Q: The target is a PTS EIIA type-2 domain-containing protein, with this sequence: MNVPGGSKKRVLEEIANLIGREVPGMDSDTVFASLVAREKLGSTGFGNGIAIPHCRLAGCDEPVSAVIHLATPIDFDAIDGAPVDLLFVLLVPQAATDAHLELLRQIASMLDRADVRERLRSAKSGEALYQVVLDVQNGH

The starting minibinder is: QRRRRFFFRFEVELEDDDGRRLHPVFYFYEDEDRTIFIFSFSGSPSSLSFLRFFFIGFARFFSRYRRRFRQ

The two are predicted to dock like this:
Amino acid sequence: MNVPGGSKKRVLEEIANLIGREVPGMDSDTVFASLVAREKLGSTGFGNGIAIPHCRLAGCDEPVSAVIHLATPIDFDAIDGAPVDLLFVLLVPQAATDAHLELLRQIASMLDRADVRERLRSAKSGEALYQVVLDVQNGH
Amino acid sequence: QRRRRFFFRFEVELEDDDGRRLHPVFYFYEDEDRTIFIFSFSGSPSSLSFLRFFFIGFARFFSRYRRRFRQ
């Protein structure tokens, strides 16, 4: 594990680079700068090993999301001091509607439940992850 | 030392609960340090549709390409 802040910034940079390389219309430097700027307002380390990096992004016409699982947890300045191994990244247009912001609230609300977090961490395939999300959306 | 990297891109045409046509594009990246699944959406879906289609695409990816990760 690297120096605190350094590992966080490096992970955000690598995520931004991947998004900028692979998703058309996205600029790596803009994504990275926007995620860092949001992080400076207060850590998006949600607690319980989870971070929800997010930002409004100029030049972004559609929301982009990423789910990252790290083999080795990193310091993310989370409010509970726990290292983070699961990141939910959400990039929304600068002119995003309330529906896009509601998505962030729904992700945070889902992840606030300990039983949900445990089921997500125990899932070993995309099908298992899908079933957890379906169960939660159906009230379970 | 050499890292194993897997990268896949695929696009699916789906309909949301309101009958709107959506074209999510999925990107999958994996190496020994991390697994990254990226999801983008054309057509501005509702938040419930976004999550549902995210995980449908994710499940289809694992079902379709699972054999390559068992080698």

A: All the structures and outcomes here are model predictions, with no experimental test behind them.

Q: The first round is D33→E/P45→V, both in binder loops. D33 makes a backbone hydrogen bond with target A71, while P45 has no lasting contact. What happens?

A: The variant ranks about level, so the starting design remains the baseline. E33 keeps the bond, which needs no particular side chain, and V45 stays off the target.

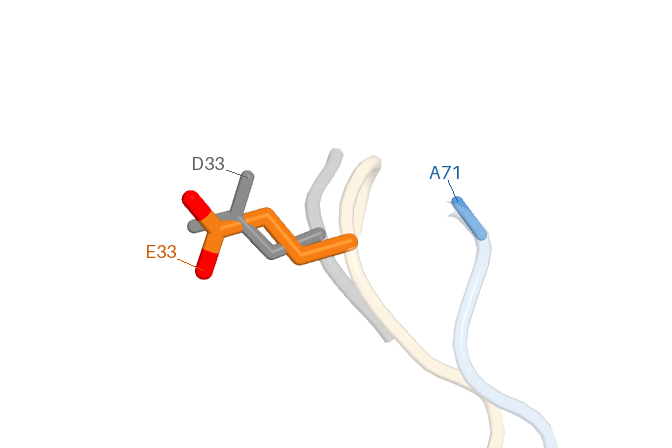
D33→E beside target A71, with the old side chain gray, the new one orange and target residues blue. These views use one predicted model apiece and draw its polar contacts as dashes; some don't hold up in repeat predictions, and the text doesn't count them.

Q: Next is R34→M/L48→R/I56→Q. Binder strand residue R34 forms a salt bridge with target E14. In the binder's helix, L48 grazes target Q106 and Q137, and I56 has no steady partner.

A: This ranks higher and becomes the baseline. M34 trades the salt bridge for packing against target E14 and L70, Q56 reaches Y130, and R48 remains peripheral. The added packing may outweigh an exposed ion pair, though no single mutation can be credited.

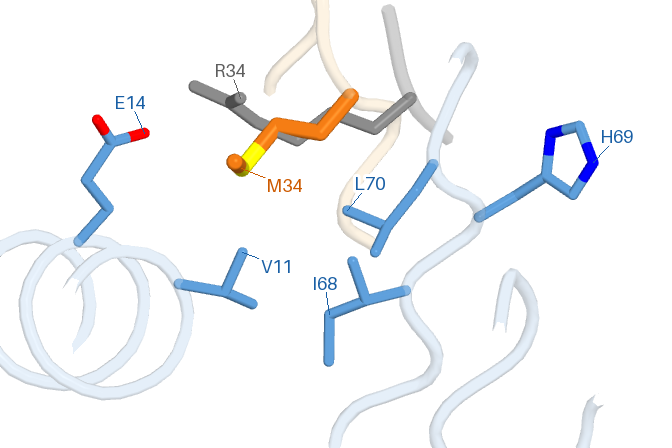
R34→M with target E14, I68 and L70.

Q: What about I36→W/R52→M? The binder's I36 rests on target L18 and I68, and its helix residue R52 on L134.

A: It underperforms badly in silico, and no reliable bound arrangement emerges. Tryptophan may be too bulky for the space between the target's helix and strand, but R52→M could contribute.

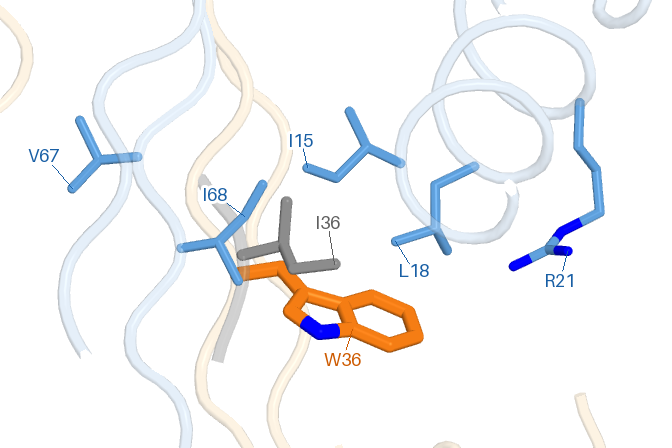
I36→W with target I15, L18 and I68.

Q: And D33→E/F50→H? D33 has its backbone bond to target A71, and binder helix residue F50 lies against target S65 and L103.

A: The pair is predicted to be advantageous, and both are kept. H50 retains that packing and hydrogen-bonds to S65, while E33 adds a salt bridge to target R10. Binder R48 and F54 also settle against target Q137 and A66. Since D33→E gave no gain earlier, histidine is the likelier cause, offering a ring that can also satisfy a hydroxyl.

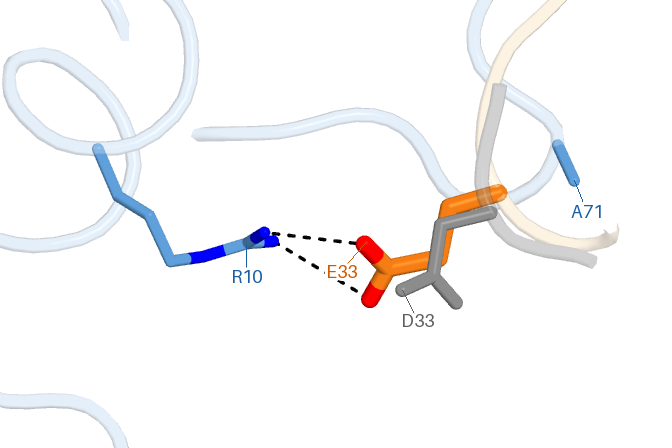
D33→E with target R10 and A71.

Q: How does I36→V/F55→I fare? I36 contacts target L18 and I68, and F55, in the binder's helix, covers target L129, Y130 and V133.

A: It ranks lower. V36 keeps its partners, but I55 no longer reaches L129. Despite small gains elsewhere, binder R48 loses packing and a hydrogen bond to target Q137, and R52 leaves Y130. The smaller side chains probably fill these hydrophobic surfaces less well.

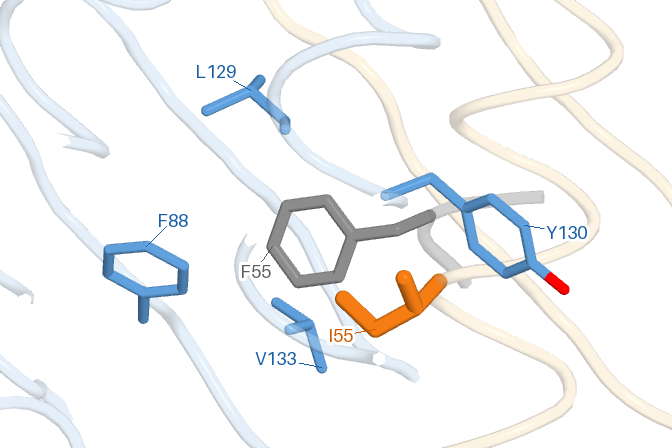
F55→I with target L129, Y130 and V133.

Q: Then comes Y27→L/R48→E/L51→F. Binder strand residue Y27 lies on target E22 and V23, R48 packs and hydrogen-bonds with target Q137, and helix residue L51 meets target L103 and I107.

A: The set is predicted to be severely damaging, leaving no dependable model of the complex. Losing the tyrosine ring, reversing a charge and crowding the leucine's site are all plausible causes.

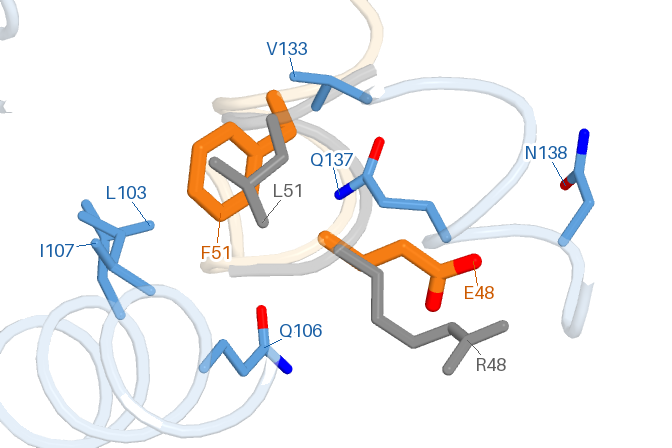
L51→F and R48→E with target L103, I107 and Q137.

Q: What of F7→Y/I36→K/F37→Y, all in binder strands? F7 touches target E22, I36 sits on L18 and I68, and F37 pairs its backbone with V67.

A: This ranks far lower, and the binder cannot be placed with confidence. The tyrosines only add hydroxyls, whereas lysine brings a charge to a hydrophobic patch. That makes K36 the main suspect, though it is not isolated.

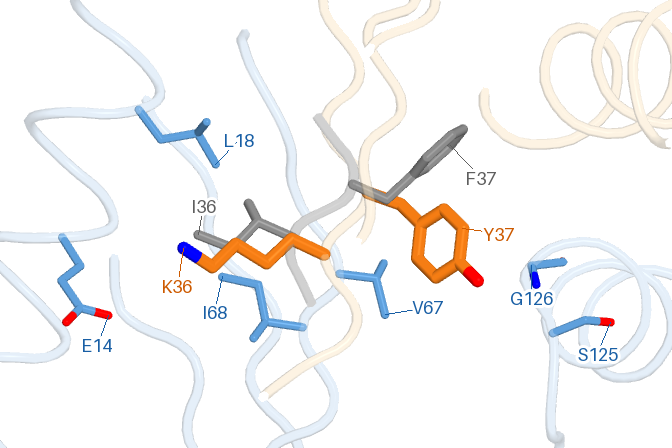
F37→Y and I36→K with target L18, V67 and I68.

Q: Now R48→S/H50→F. R48 packs and hydrogen-bonds with target Q137, while H50 bonds to target S65 and rests against it and L103.

A: The baseline outperforms this variant in silico. F50 packs as before but cannot make the hydrogen bond, and S48 keeps only its own backbone's bond to Q137. Binder R52 and F54 also lose target Y130 and A66. This fits a useful role for histidine, although shortening R48 may matter too.

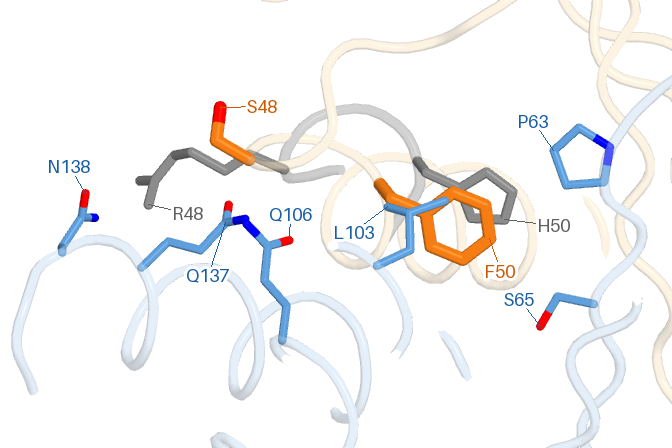
H50→F and R48→S with target S65, L103 and Q137.

Q: And S40→A/S47→P? Binder strand residue S40 brushes target V23, P63 and V64. S47, at the start of the helix, touches target E102 and L103 and hydrogen-bonds to Q106.

A: Together they rank higher, giving a new baseline. A40 packs against V23 and V64, while P47 gives up the hydrogen bond and rests on target A99 and H100. Alanine plausibly suits the valines better than a hydroxyl does, and proline often fits well in a helix's first turn.

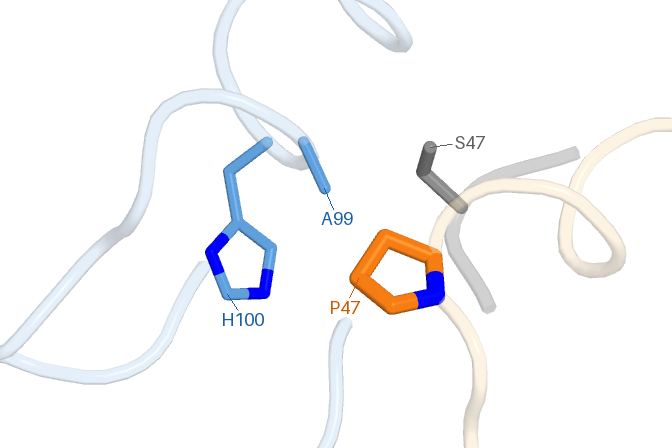
S47→P with target A99 and H100, the old binder overlaid on the new pose.

Q: The next round is I36→V/F37→L/F62→D. I36 contacts target L18 and I68, F37 pairs with V67, and binder helix residue F62 rests on target A123.

A: It underperforms in silico. V36 and L37 preserve those contacts, but D62 only skims A123. Binder M34 and I38 pick up packing, while F54 loses target S65 and F55 loses Y130. A short, charged side chain is probably a poor partner for alanine, and valine at 36 again appears in a lower-ranking design.

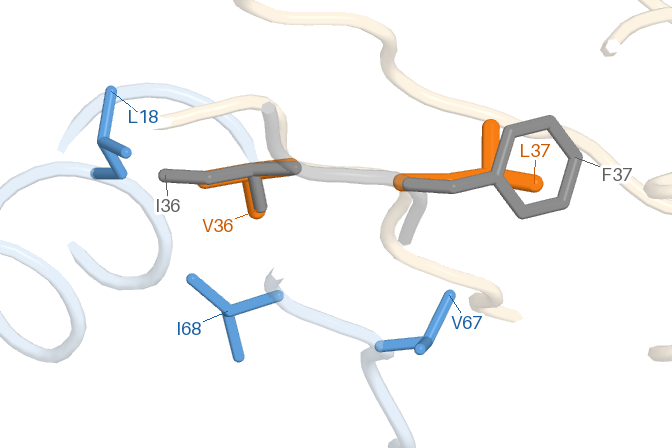
I36→V and F37→L with target L18, V67 and I68.

Q: What does E33→P/P45→V do? Binder E33 has the backbone bond to target A71, and P45 has no steady contact.

A: It is predicted to be highly damaging. The A71 bond survives and V45 stays clear, so the contacts do not explain the drop. P45→V was tolerated earlier, which suggests that proline at 33 strains the loop leading into the pairing strand.

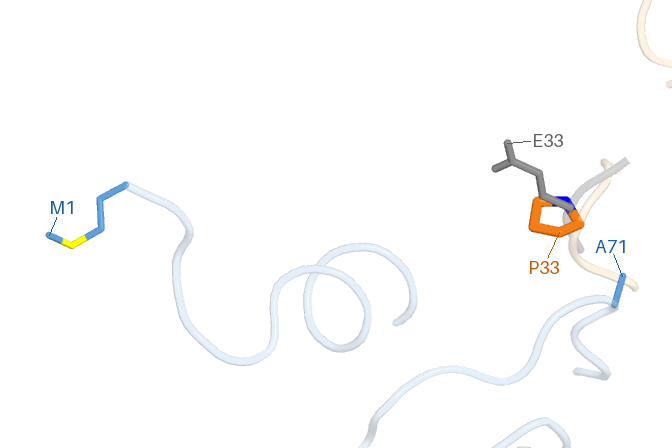
E33→P with target M1 and A71.

Q: And Y27→Q/P45→K? Binder Y27 packs against target E22 and V23 and hydrogen-bonds to the backbone of E22. P45 remains off the target.

A: The variant ranks much lower, with no trustworthy docked structure. Both replacements of Y27 now accompany steep drops, suggesting that its ring and hydroxyl matter, though neither was made alone.

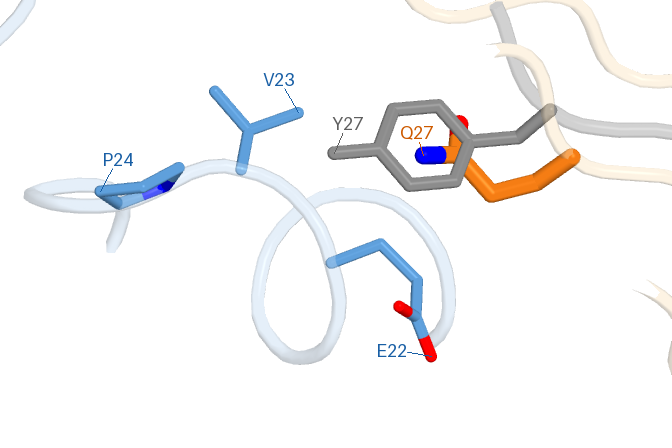
Y27→Q with target E22, V23 and P24.

Q: How about F39→N/F41→Y? Binder F39 pairs its backbone with target S65, and loop residue F41 grazes target E62.

A: These are predicted to be damaging. N39 keeps the pairing and Y41 only brushes E62 and P63, so the contacts offer little explanation. Asparagine is a poorer strand former than phenylalanine and may weaken the binder's own sheet.

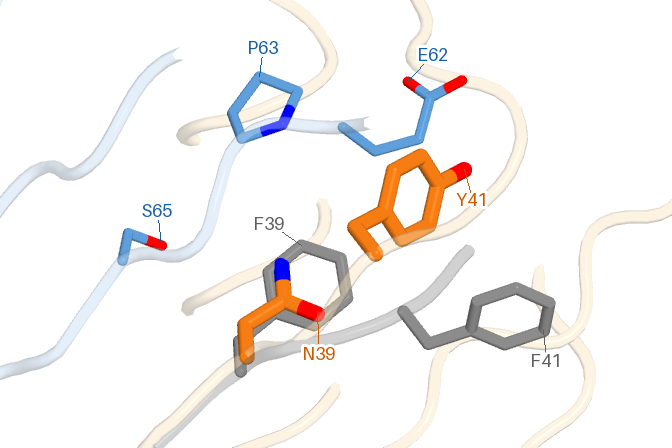
F39→N and F41→Y with target E62, P63 and S65.

Q: Next is I36→M/F41→P/S46→D/F62→M. I36 lies on target L18 and I68, F41 skims E62, binder loop residue S46 has no lasting partner, and F62 touches target A123.

A: This outperforms the baseline in silico and replaces it. M36 reaches target I15, I19 and A66 as well as L18 and I68. P41 packs on P63, M62 adds G126, and D46 stays off the target. Binder S44 gains a backbone hydrogen bond to target E62 and M34 meets I68, though I38 leaves L18. Flexible methionine seems to fill a pocket that valine underfills and tryptophan may crowd, but the credit belongs to the whole set.

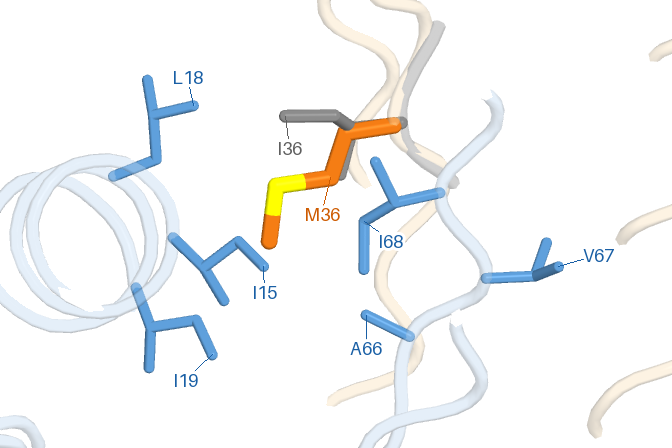
I36→M with target I15, L18, I19, A66 and I68.

Q: What about F7→M/Y29→P/L51→E/Q56→A? Binder F7 touches target E22, strand residue Y29 meets L18, L51 nestles among F88, Q106, I107 and V133, and Q56 rests on Y130.

A: It falls far down the ranking, and the binding mode becomes uncertain. Glutamate would bury a charge among mostly hydrophobic residues, and proline could disrupt a binder strand. Either might be enough.

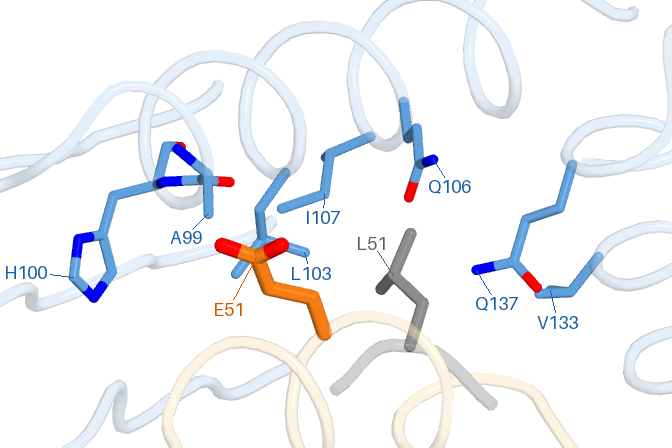
L51→E with target Q106, I107 and V133, the variant overlaid on the earlier design's pose.

Q: And E32→Q/A40→P/R52→I/R70→L? Binder loop residue E32 grazes target A71, A40 packs against V23, and R52 lies along Y130 and L134. R70, at the binder helix's end, has no steady contact.

A: It underperforms by a wide margin in silico. I52 loses both partners and P40 only brushes the target, while Q32 and L70 change no contacts. Binder I38 and A59 gain some packing, but M36 and I38 lose target A66, and S44 loses its bond to E62. Proline may distort the pairing strand, and isoleucine lacks arginine's reach.

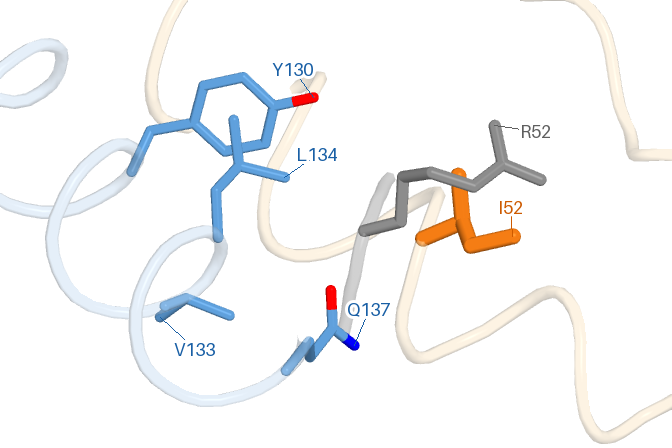
R52→I with target Y130 and L134.

Q: Which design is best overall?

A: It is the baseline set by I36→M/F41→P/S46→D/F62→M, which also carries D33→E/R34→M/S40→A/S47→P/L48→R/F50→H/I56→Q. It ranks far above the start and has a confidently predicted interface.

Its sequence is: QRRRRFFFRFEVELEDDDGRRLHPVFYFYEDEEMTMFIFAPSGSPDPRSHLRFFFQGFARFMSRYRRRFRQ

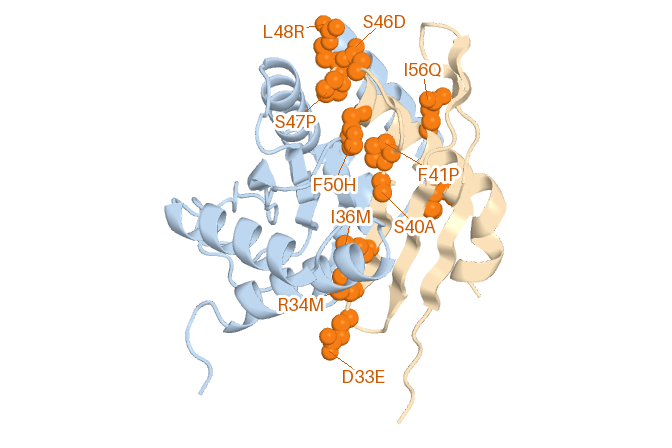
The final complex, with the target pale blue, the binder pale orange and side chains that differ from the start as orange spheres.

Q: What does this target want from a binder?

A: The predictions favor a strand that extends the target's sheet, with the backbones of binder E33, T35, F37 and F39 bonding to target A71, H69, V67 and S65. Position 36 does best with a long, flexible hydrophobic side chain reaching between target I15, L18, I19 and I68. Binder M34 and the small A40 add nonpolar packing on either side, and Y27 offers a ring and hydroxyl to target E22 and V23.

The binder's helix supplies the other face. L51, F54, F55, F58 and M62 cover a largely hydrophobic surface including target F88, I107, A123, L129 and V133. P47 rests on target A99 and H100, H50 provides a polar ring for S65, and the long R52 and Q56 reach Y130.

The predictions argue against charge or large rings at binder positions 36 and 51, smaller side chains at 36 and 55, replacing Y27, and proline at 29, 33 or 40. Because the mutations came in groups, each of these preferences is an inference.